Scientist: The target is a DUF1893 domain-containing protein from Prevotellaceae: MDKLISMLGHDGCRGVMRSPGGKTIVFRRRGVVDLFDAVTSHPDLTQGASVADKVIGLGAAFLLVKGGVAEVYAEVISQPAVSKLQDAGISLSYGKTVEHIINREGTGICPVEQLTSTAQSADEAWKLIKEFIKRNS

The starting minibinder is: QRRRLRVRFRDGNGKVVFEVTIEVPAEKYERLARFFRRRRTRDYSGLTEKQARDYAEQMLYNYQ

Predicted starting complex, target first:
Amino acid sequence: MDKLISMLGHDGCRGVMRSPGGKTIVFRRRGVVDLFDAVTSHPDLTQGASVADKVIGLGAAFLLVKGGVAEVYAEVISQPAVSKLQDAGISLSYGKTVEHIINREGTGICPVEQLTSTAQSADEAWKLIKEFIKRNS
Amino acid sequence: QRRRLRVRFRDGNGKVVFEVTIEVPAEKYERLARFFRRRRTRDYSGLTEKQARDYAEQMLYNYQ
Repeated sequence: MDKLISMLGHDGCRGVMRSPGGKTIVFRRRGVVDLFDAVTSHPDLTQGASVADKVIGLGAAFLLVKGGVAEVYAEVISQPAVSKLQDAGISLSYGKTVEHIINREGTGICPVEQLTSTAQSADEAWKLIKEFIKRNS
Repeated sequence: QRRRLRVRFRDGNGKVVFEVTIEVPAEKYERLARFFRRRRTRDYSGLTEKQARDYAEQMLYNYQ
């Protein structure tokens, strides 16, 4: 985990995942896009993985649950995301908690945080995020 | 060493609607101060005061 944490903020690394087999995937795109792709296209790499990320909101937490991720570090994490990861039994450490993730513009709650707030399962959240990414691409 | 950064959030007309102070590592102070100075004309009136504080804390960790 310490090696993953040291990567955050360098070379465009906004987040990073290491599979149990030792393969490393760096997250560089904004939001949950890279995490979504990993969970959707490479579930064999996400199962049992370790993830370090700069900012984790509720949507990311649902994706981490769906991917079967075992260990998570977040520099900043929202309270709903803390609850989701803890309820799933995922090992969690973090630097700072916030009530909700705010969008980068500072105009309101992050859209993905709002969108997934009503989801009752990781699969439902994944579907909502999929449609969100499709509509905003 | 830690420094105190005062952040004034304005509405679309330039009126200060929130003022929060956060403690920041000294090495991050100038970059974070510049980040908010460059955004001094943004309309933050859609936030609550708690959300403005959370946003400032979020940018402390997320901003490079």

All structures and binding effects here are computed, not measured.

Is predicted binding worse or better with Leu47Ser in the binder?

Colleague: Worse. Leu47 sits in a loop against target Gly106, and with serine the binder cannot be placed reliably. A small polar side chain probably fails to replace that nonpolar contact.

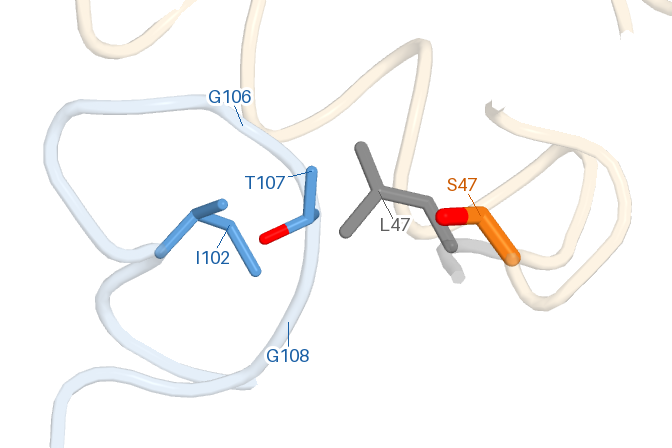
Leu47Ser, with the old side chain gray, the new one orange, and target Ile102, Gly106, Thr107 and Gly108 blue. Here and below, any dashes link polar atoms that lie close in one sampled model; the text goes by what most predictions agree on, which may be fewer bonds.

Scientist: Would Tyr44Phe/Tyr63Asn bind better or worse than the starting design?

Colleague: Better, by prediction, so both are carried forward. In the binder's loops, Phe44 retains the contact with target Gly106, while Asn63 gives up a faint touch on target Arg104. Binder Glu57 also gains a salt bridge to target Lys96. This design alone cannot separate the two substitutions.

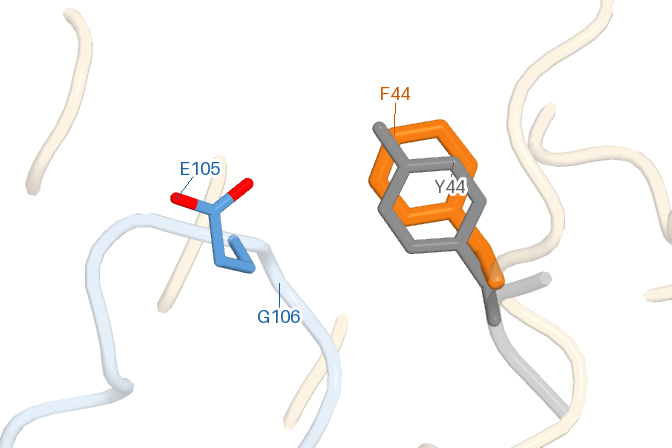
Tyr44Phe beside target Glu105 and Gly106.

Scientist: Up, down or flat: how does Asp54Thr/Asn62Leu affect binding?

Colleague: Predicted flat, so neither is adopted. Both lie on the binder's second helix. Thr54 removes a like charge near target Glu99 and reaches target Ile102, but loses a hydrogen bond to Glu99's backbone. Leu62 trades a hydrogen bond to target Arg14 for contact with target Val55. Gains and losses may cancel.

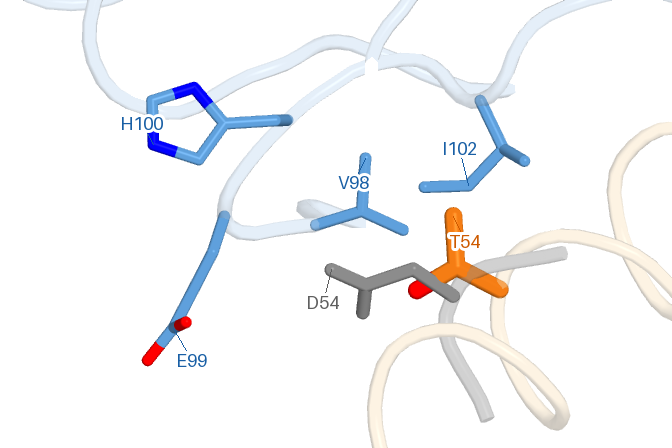
Asp54Thr with target Val98, Glu99, His100 and Ile102.

Scientist: How would you characterise the impact of Glu57Leu on the bound state?

Colleague: The modelled complex is stabilised, making this the best design so far. This second-helix position gives up its salt bridge to target Lys96 and rests against target Val98, suggesting that nonpolar contact is worth more here than the charge pair.

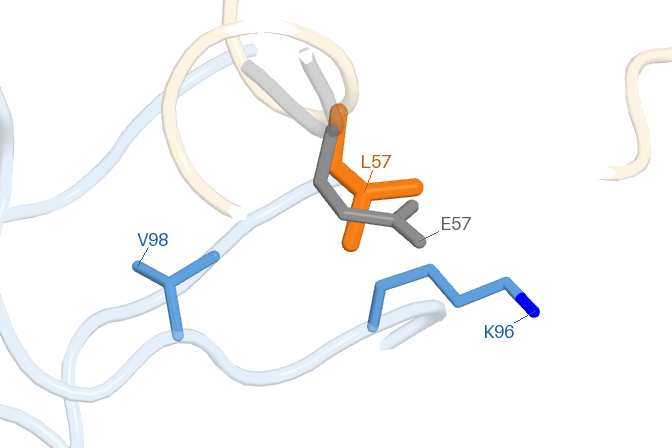
Glu57Leu with target Lys96 and Val98.

Scientist: Would you keep Phe44Gln/Leu47Thr or drop it?

Colleague: Drop it; predicted binding suffers badly. Binder Phe44 and Leu47 cover target Gly106, with the leucine also reaching target Thr107. The more polar pair yields no dependable arrangement, perhaps because this target loop needs nonpolar cover.

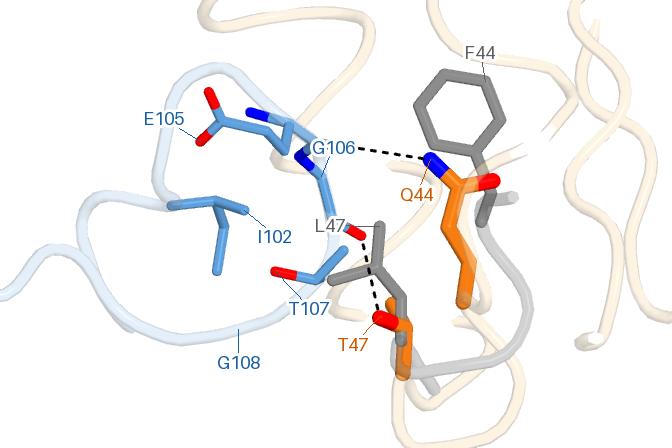
Phe44Gln/Leu47Thr with target Ile102 and Glu105 through Gly108.

Scientist: Is binding worse or better with Gln51Leu/Asn62Phe?

Colleague: Worse, as computed. On the second helix, Leu51 keeps target Ile102 and adds His100, while Phe62 stays against target Val55. Binder Leu47 also gains target Gly108. These added contacts don't explain the decline.

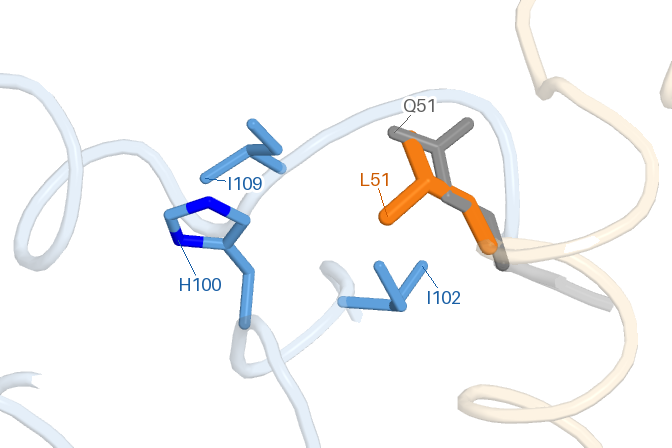
Gln51Leu with target His100, Ile102 and Ile109.

Scientist: Would Leu57Ile/Gln58Lys bind better or worse than the best design so far?

Colleague: Far worse in the prediction, with no reliable placement. Binder Leu57 normally meets target Val98, while Gln58 lies against target Ile101 and Ile102 and hydrogen-bonds to the latter's backbone. A charge may sit poorly there, though isoleucine's branching could also disturb the helix.

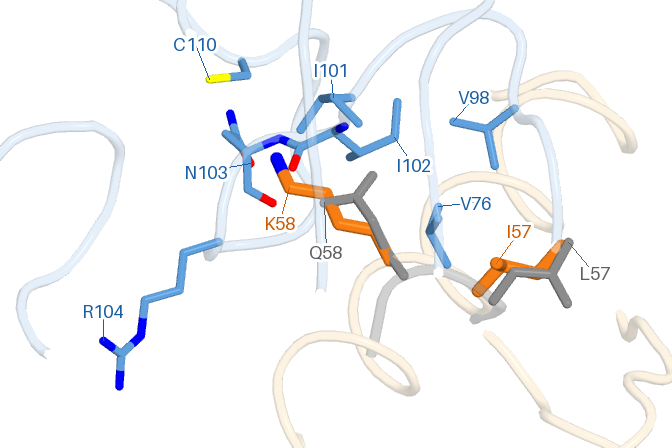
Leu57Ile/Gln58Lys laid onto the earlier design's pose, with target Val76, Val98, Ile101 and Ile102.

Scientist: Does Lys50Asn/Asp54Leu send binding up, down or leave it flat?

Colleague: Predicted binding goes sharply down, and the docking becomes uncertain. Both original helix residues hold target Glu99, Lys50 by a salt bridge and Asp54 by a hydrogen bond to its backbone. Losing both links may be too costly, or leucine may fit poorly.

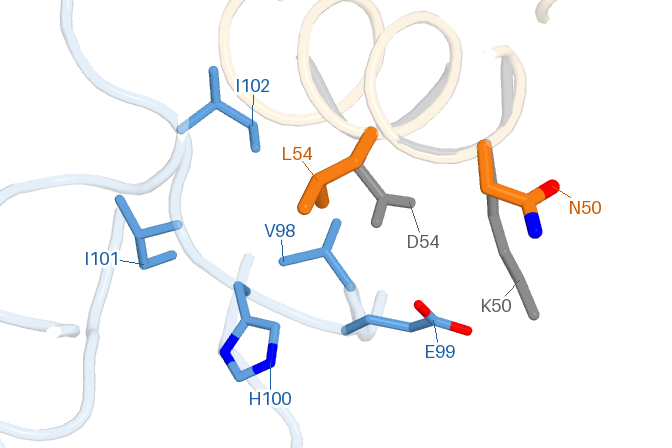
Lys50Asn/Asp54Leu laid onto the earlier design's pose, with target Val98 through Ile102.

Scientist: What does Phe44His/Gln51Phe do to the bound state?

Colleague: It is predicted to be destabilised. Phe51 extends beyond target Ile102 to Gly106, Thr107 and Gly108, but His44 has no lasting contact and the binder shifts. Binder Arg39 replaces Arg42 on the backbone of target Glu105, and binder Leu47 leaves target Gly106. The new ring may be displacing the binder's loop.

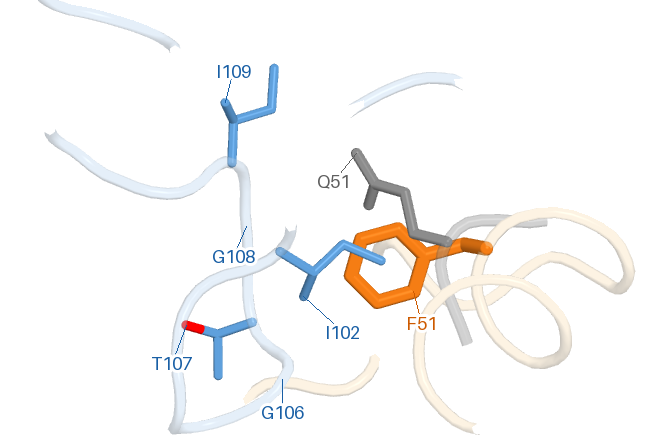
Gln51Phe with target Ile102 and Gly106 through Ile109.

Scientist: Keep or drop Arg42Met/Leu47Lys?

Colleague: Drop it; expected binding falls steeply, with no trustworthy pose. Methionine's side chain cannot reproduce Arg42's hydrogen bond to the backbone of target Glu105, and lysine puts charge where Leu47 meets target Gly106 and Thr107. Either loop substitution could be responsible.

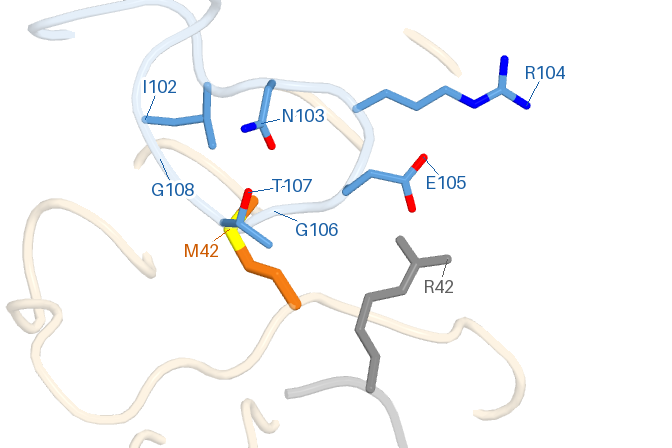
Arg42Met laid onto the earlier design's pose, with target Ile102 through Gly108.

Scientist: Is binding worse or better with Leu47Tyr?

Colleague: Much worse, by prediction. Leucine's fit against target Gly106 and Thr107 gives way to an uncertain placement. Since serine also loses here, the site seems to prefer a medium-sized nonpolar side chain.

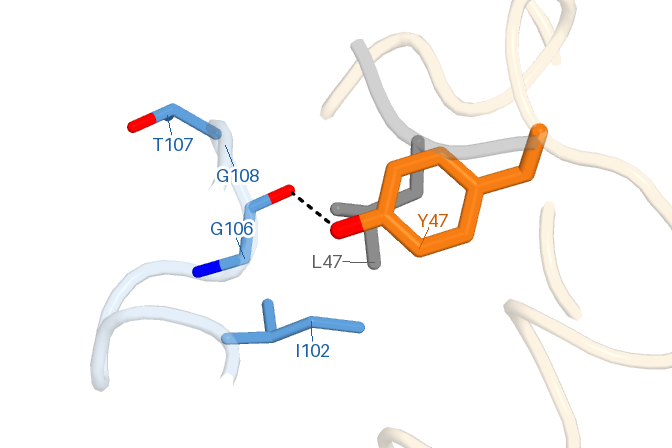
Leu47Tyr with target Ile102, Gly106, Thr107 and Gly108.

Scientist: Would Glu19Arg/Asn62Leu bind better or worse than the best design so far?

Colleague: Better, as modelled, and both carry forward. Position 19, on the binder's second strand, makes no steady target contact either way. Leu62 meets target Val55 as asparagine does, and plausibly suits it better. But Leu62 brings no net gain alongside Thr54, so an indirect effect of Arg19 remains possible.

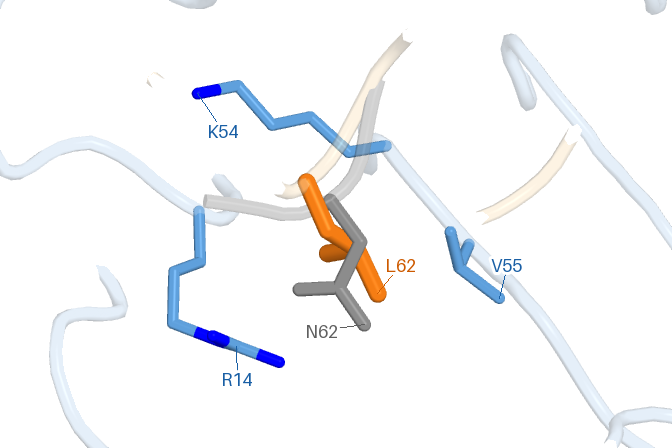
Asn62Leu with target Arg14, Lys54 and Val55.

Scientist: Up, down or flat for Leu57Trp/Gln58Leu?

Colleague: Far down in predicted binding. Position 57 goes from grazing target Val76 to lying on target Lys96. Leu58 adds target Val55 and Val76 but loses the hydrogen bond to target Ile102, while binder Arg42 gains one to target Arg104's backbone. Both designs replacing Gln58 fare badly, suggesting its bond matters, though both also alter position 57.

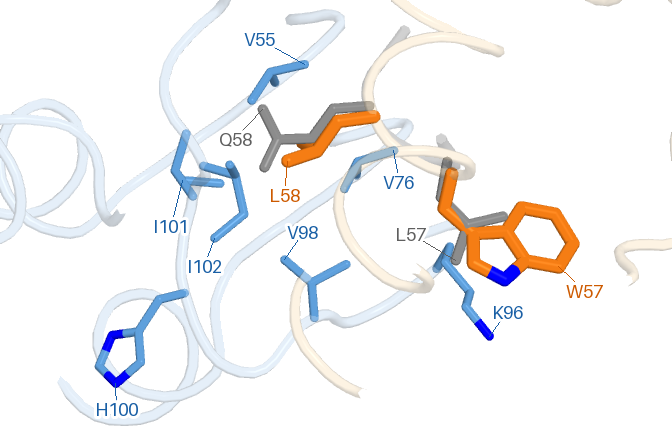
Leu57Trp/Gln58Leu with target Val55, Val76, Lys96, Ile101 and Ile102.

Scientist: How does Asp54Ser/Tyr61Ala affect the bound state?

Colleague: It is strongly stabilised in the prediction, giving a new best design so far. Ser54 stays against target Val98, shedding both the hydrogen bond and the like-charge pairing with target Glu99. Further along the helix, Tyr61's contacts with target Glu75 and Val76 give way to Ala61 against target Lys54. Less repulsion and less bulk may help, but neither is isolated, and Thr54 removes the same charge in a design with no gain.

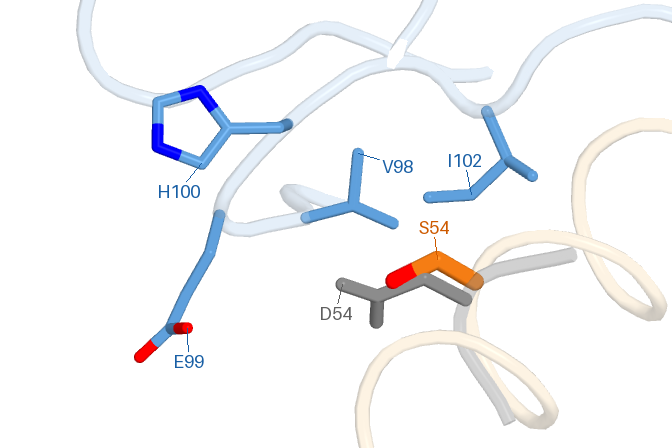
Asp54Ser with target Val98, Glu99, His100 and Ile102.

Scientist: Would you keep Phe44Arg/Lys50His?

Colleague: Drop it; computed binding suffers. Arg44 stays on target Gly106 and adds hydrogen bonds to its backbone and Glu105's, but binder Arg42 loses its own bond to Glu105. His50 only brushes target Glu99, where lysine forms a salt bridge. The losses apparently outweigh the gains.

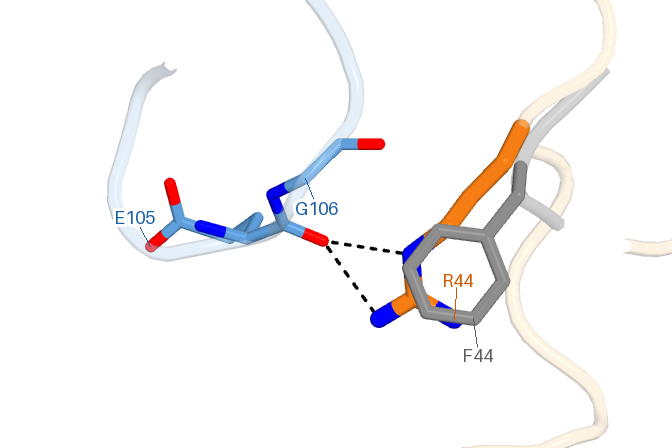
Phe44Arg with target Glu105 and Gly106.

Scientist: Is binding worse or better with Asn63Tyr?

Colleague: Predicted to be worse. Asn63 lightly touches target Asp11 and Lys54, whereas the restored tyrosine holds no steady contact. This supports asparagine in its own right, though such faint contacts hardly explain why.

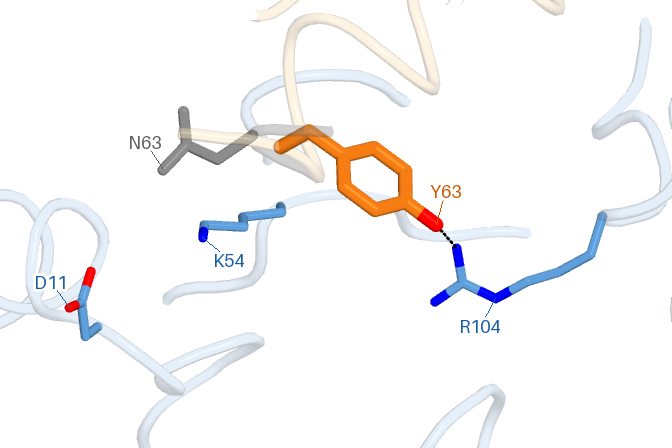
Asn63Tyr with target Asp11, Lys54 and Arg104.

Scientist: Would Arg31Asn/Asp43Leu bind better or worse than the best design so far?

Colleague: Far worse, as computed. Position 31, on the first helix, has no stable target contact either way. Loop residue Asp43 skims target Gly106 and Thr107, and Leu43 only the latter. Neighbouring binder Arg42 loses its hydrogen bond to target Glu105, so the substitutions may disturb the binder loop's shape.

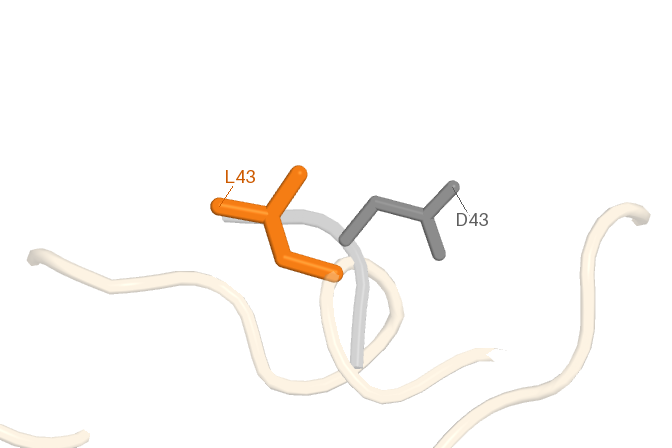
Asp43Leu, with no target residue close enough to be drawn.

Scientist: Which design is best overall?

Colleague: The one carrying Glu19Arg/Tyr44Phe/Asp54Ser/Glu57Leu/Tyr61Ala/Asn62Leu/Tyr63Asn, with a confidently modelled interface and far better predicted binding than the start: QRRRLRVRFRDGNGKVVFRVTIEVPAEKYERLARFFRRRRTRDFSGLTEKQARSYALQMLALNQ

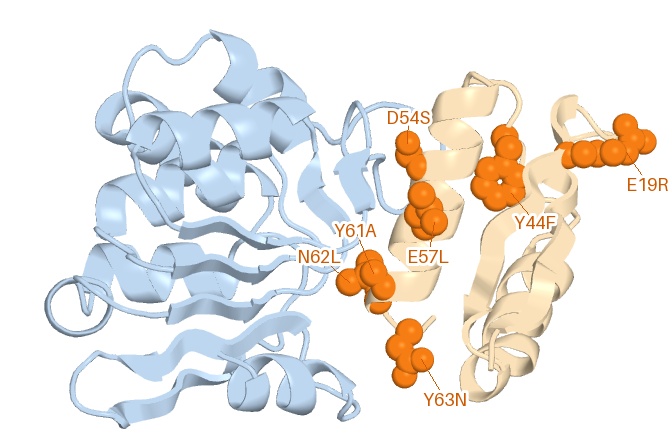
The final complex, target pale blue and binder pale orange, with side chains that differ from the start as orange spheres.

Scientist: What does this target want from a binder?

Colleague: The predictions favor a grip along target Val98 to Gly108. Binder Arg42, Tyr55 and Gln58 hydrogen-bond to the backbones of target Glu105, Arg104 and Ile102, respectively, and binder Lys50 pairs with target Glu99. Nonpolar Phe44 and Leu47 cover target Gly106, while Gln51 rests on target Ile102.

On the binder's second helix, they favor small uncharged residues at 54 and 61 and leucines at 57 and 62, followed by asparagine at 63, although the evidence for 54, 61 and 62 comes from paired substitutions. They argue against polar or bulky replacements for Leu47, disturbing the loop around Arg42, and giving up Lys50 or Gln58. Extra contacts alone do not ensure better predicted binding.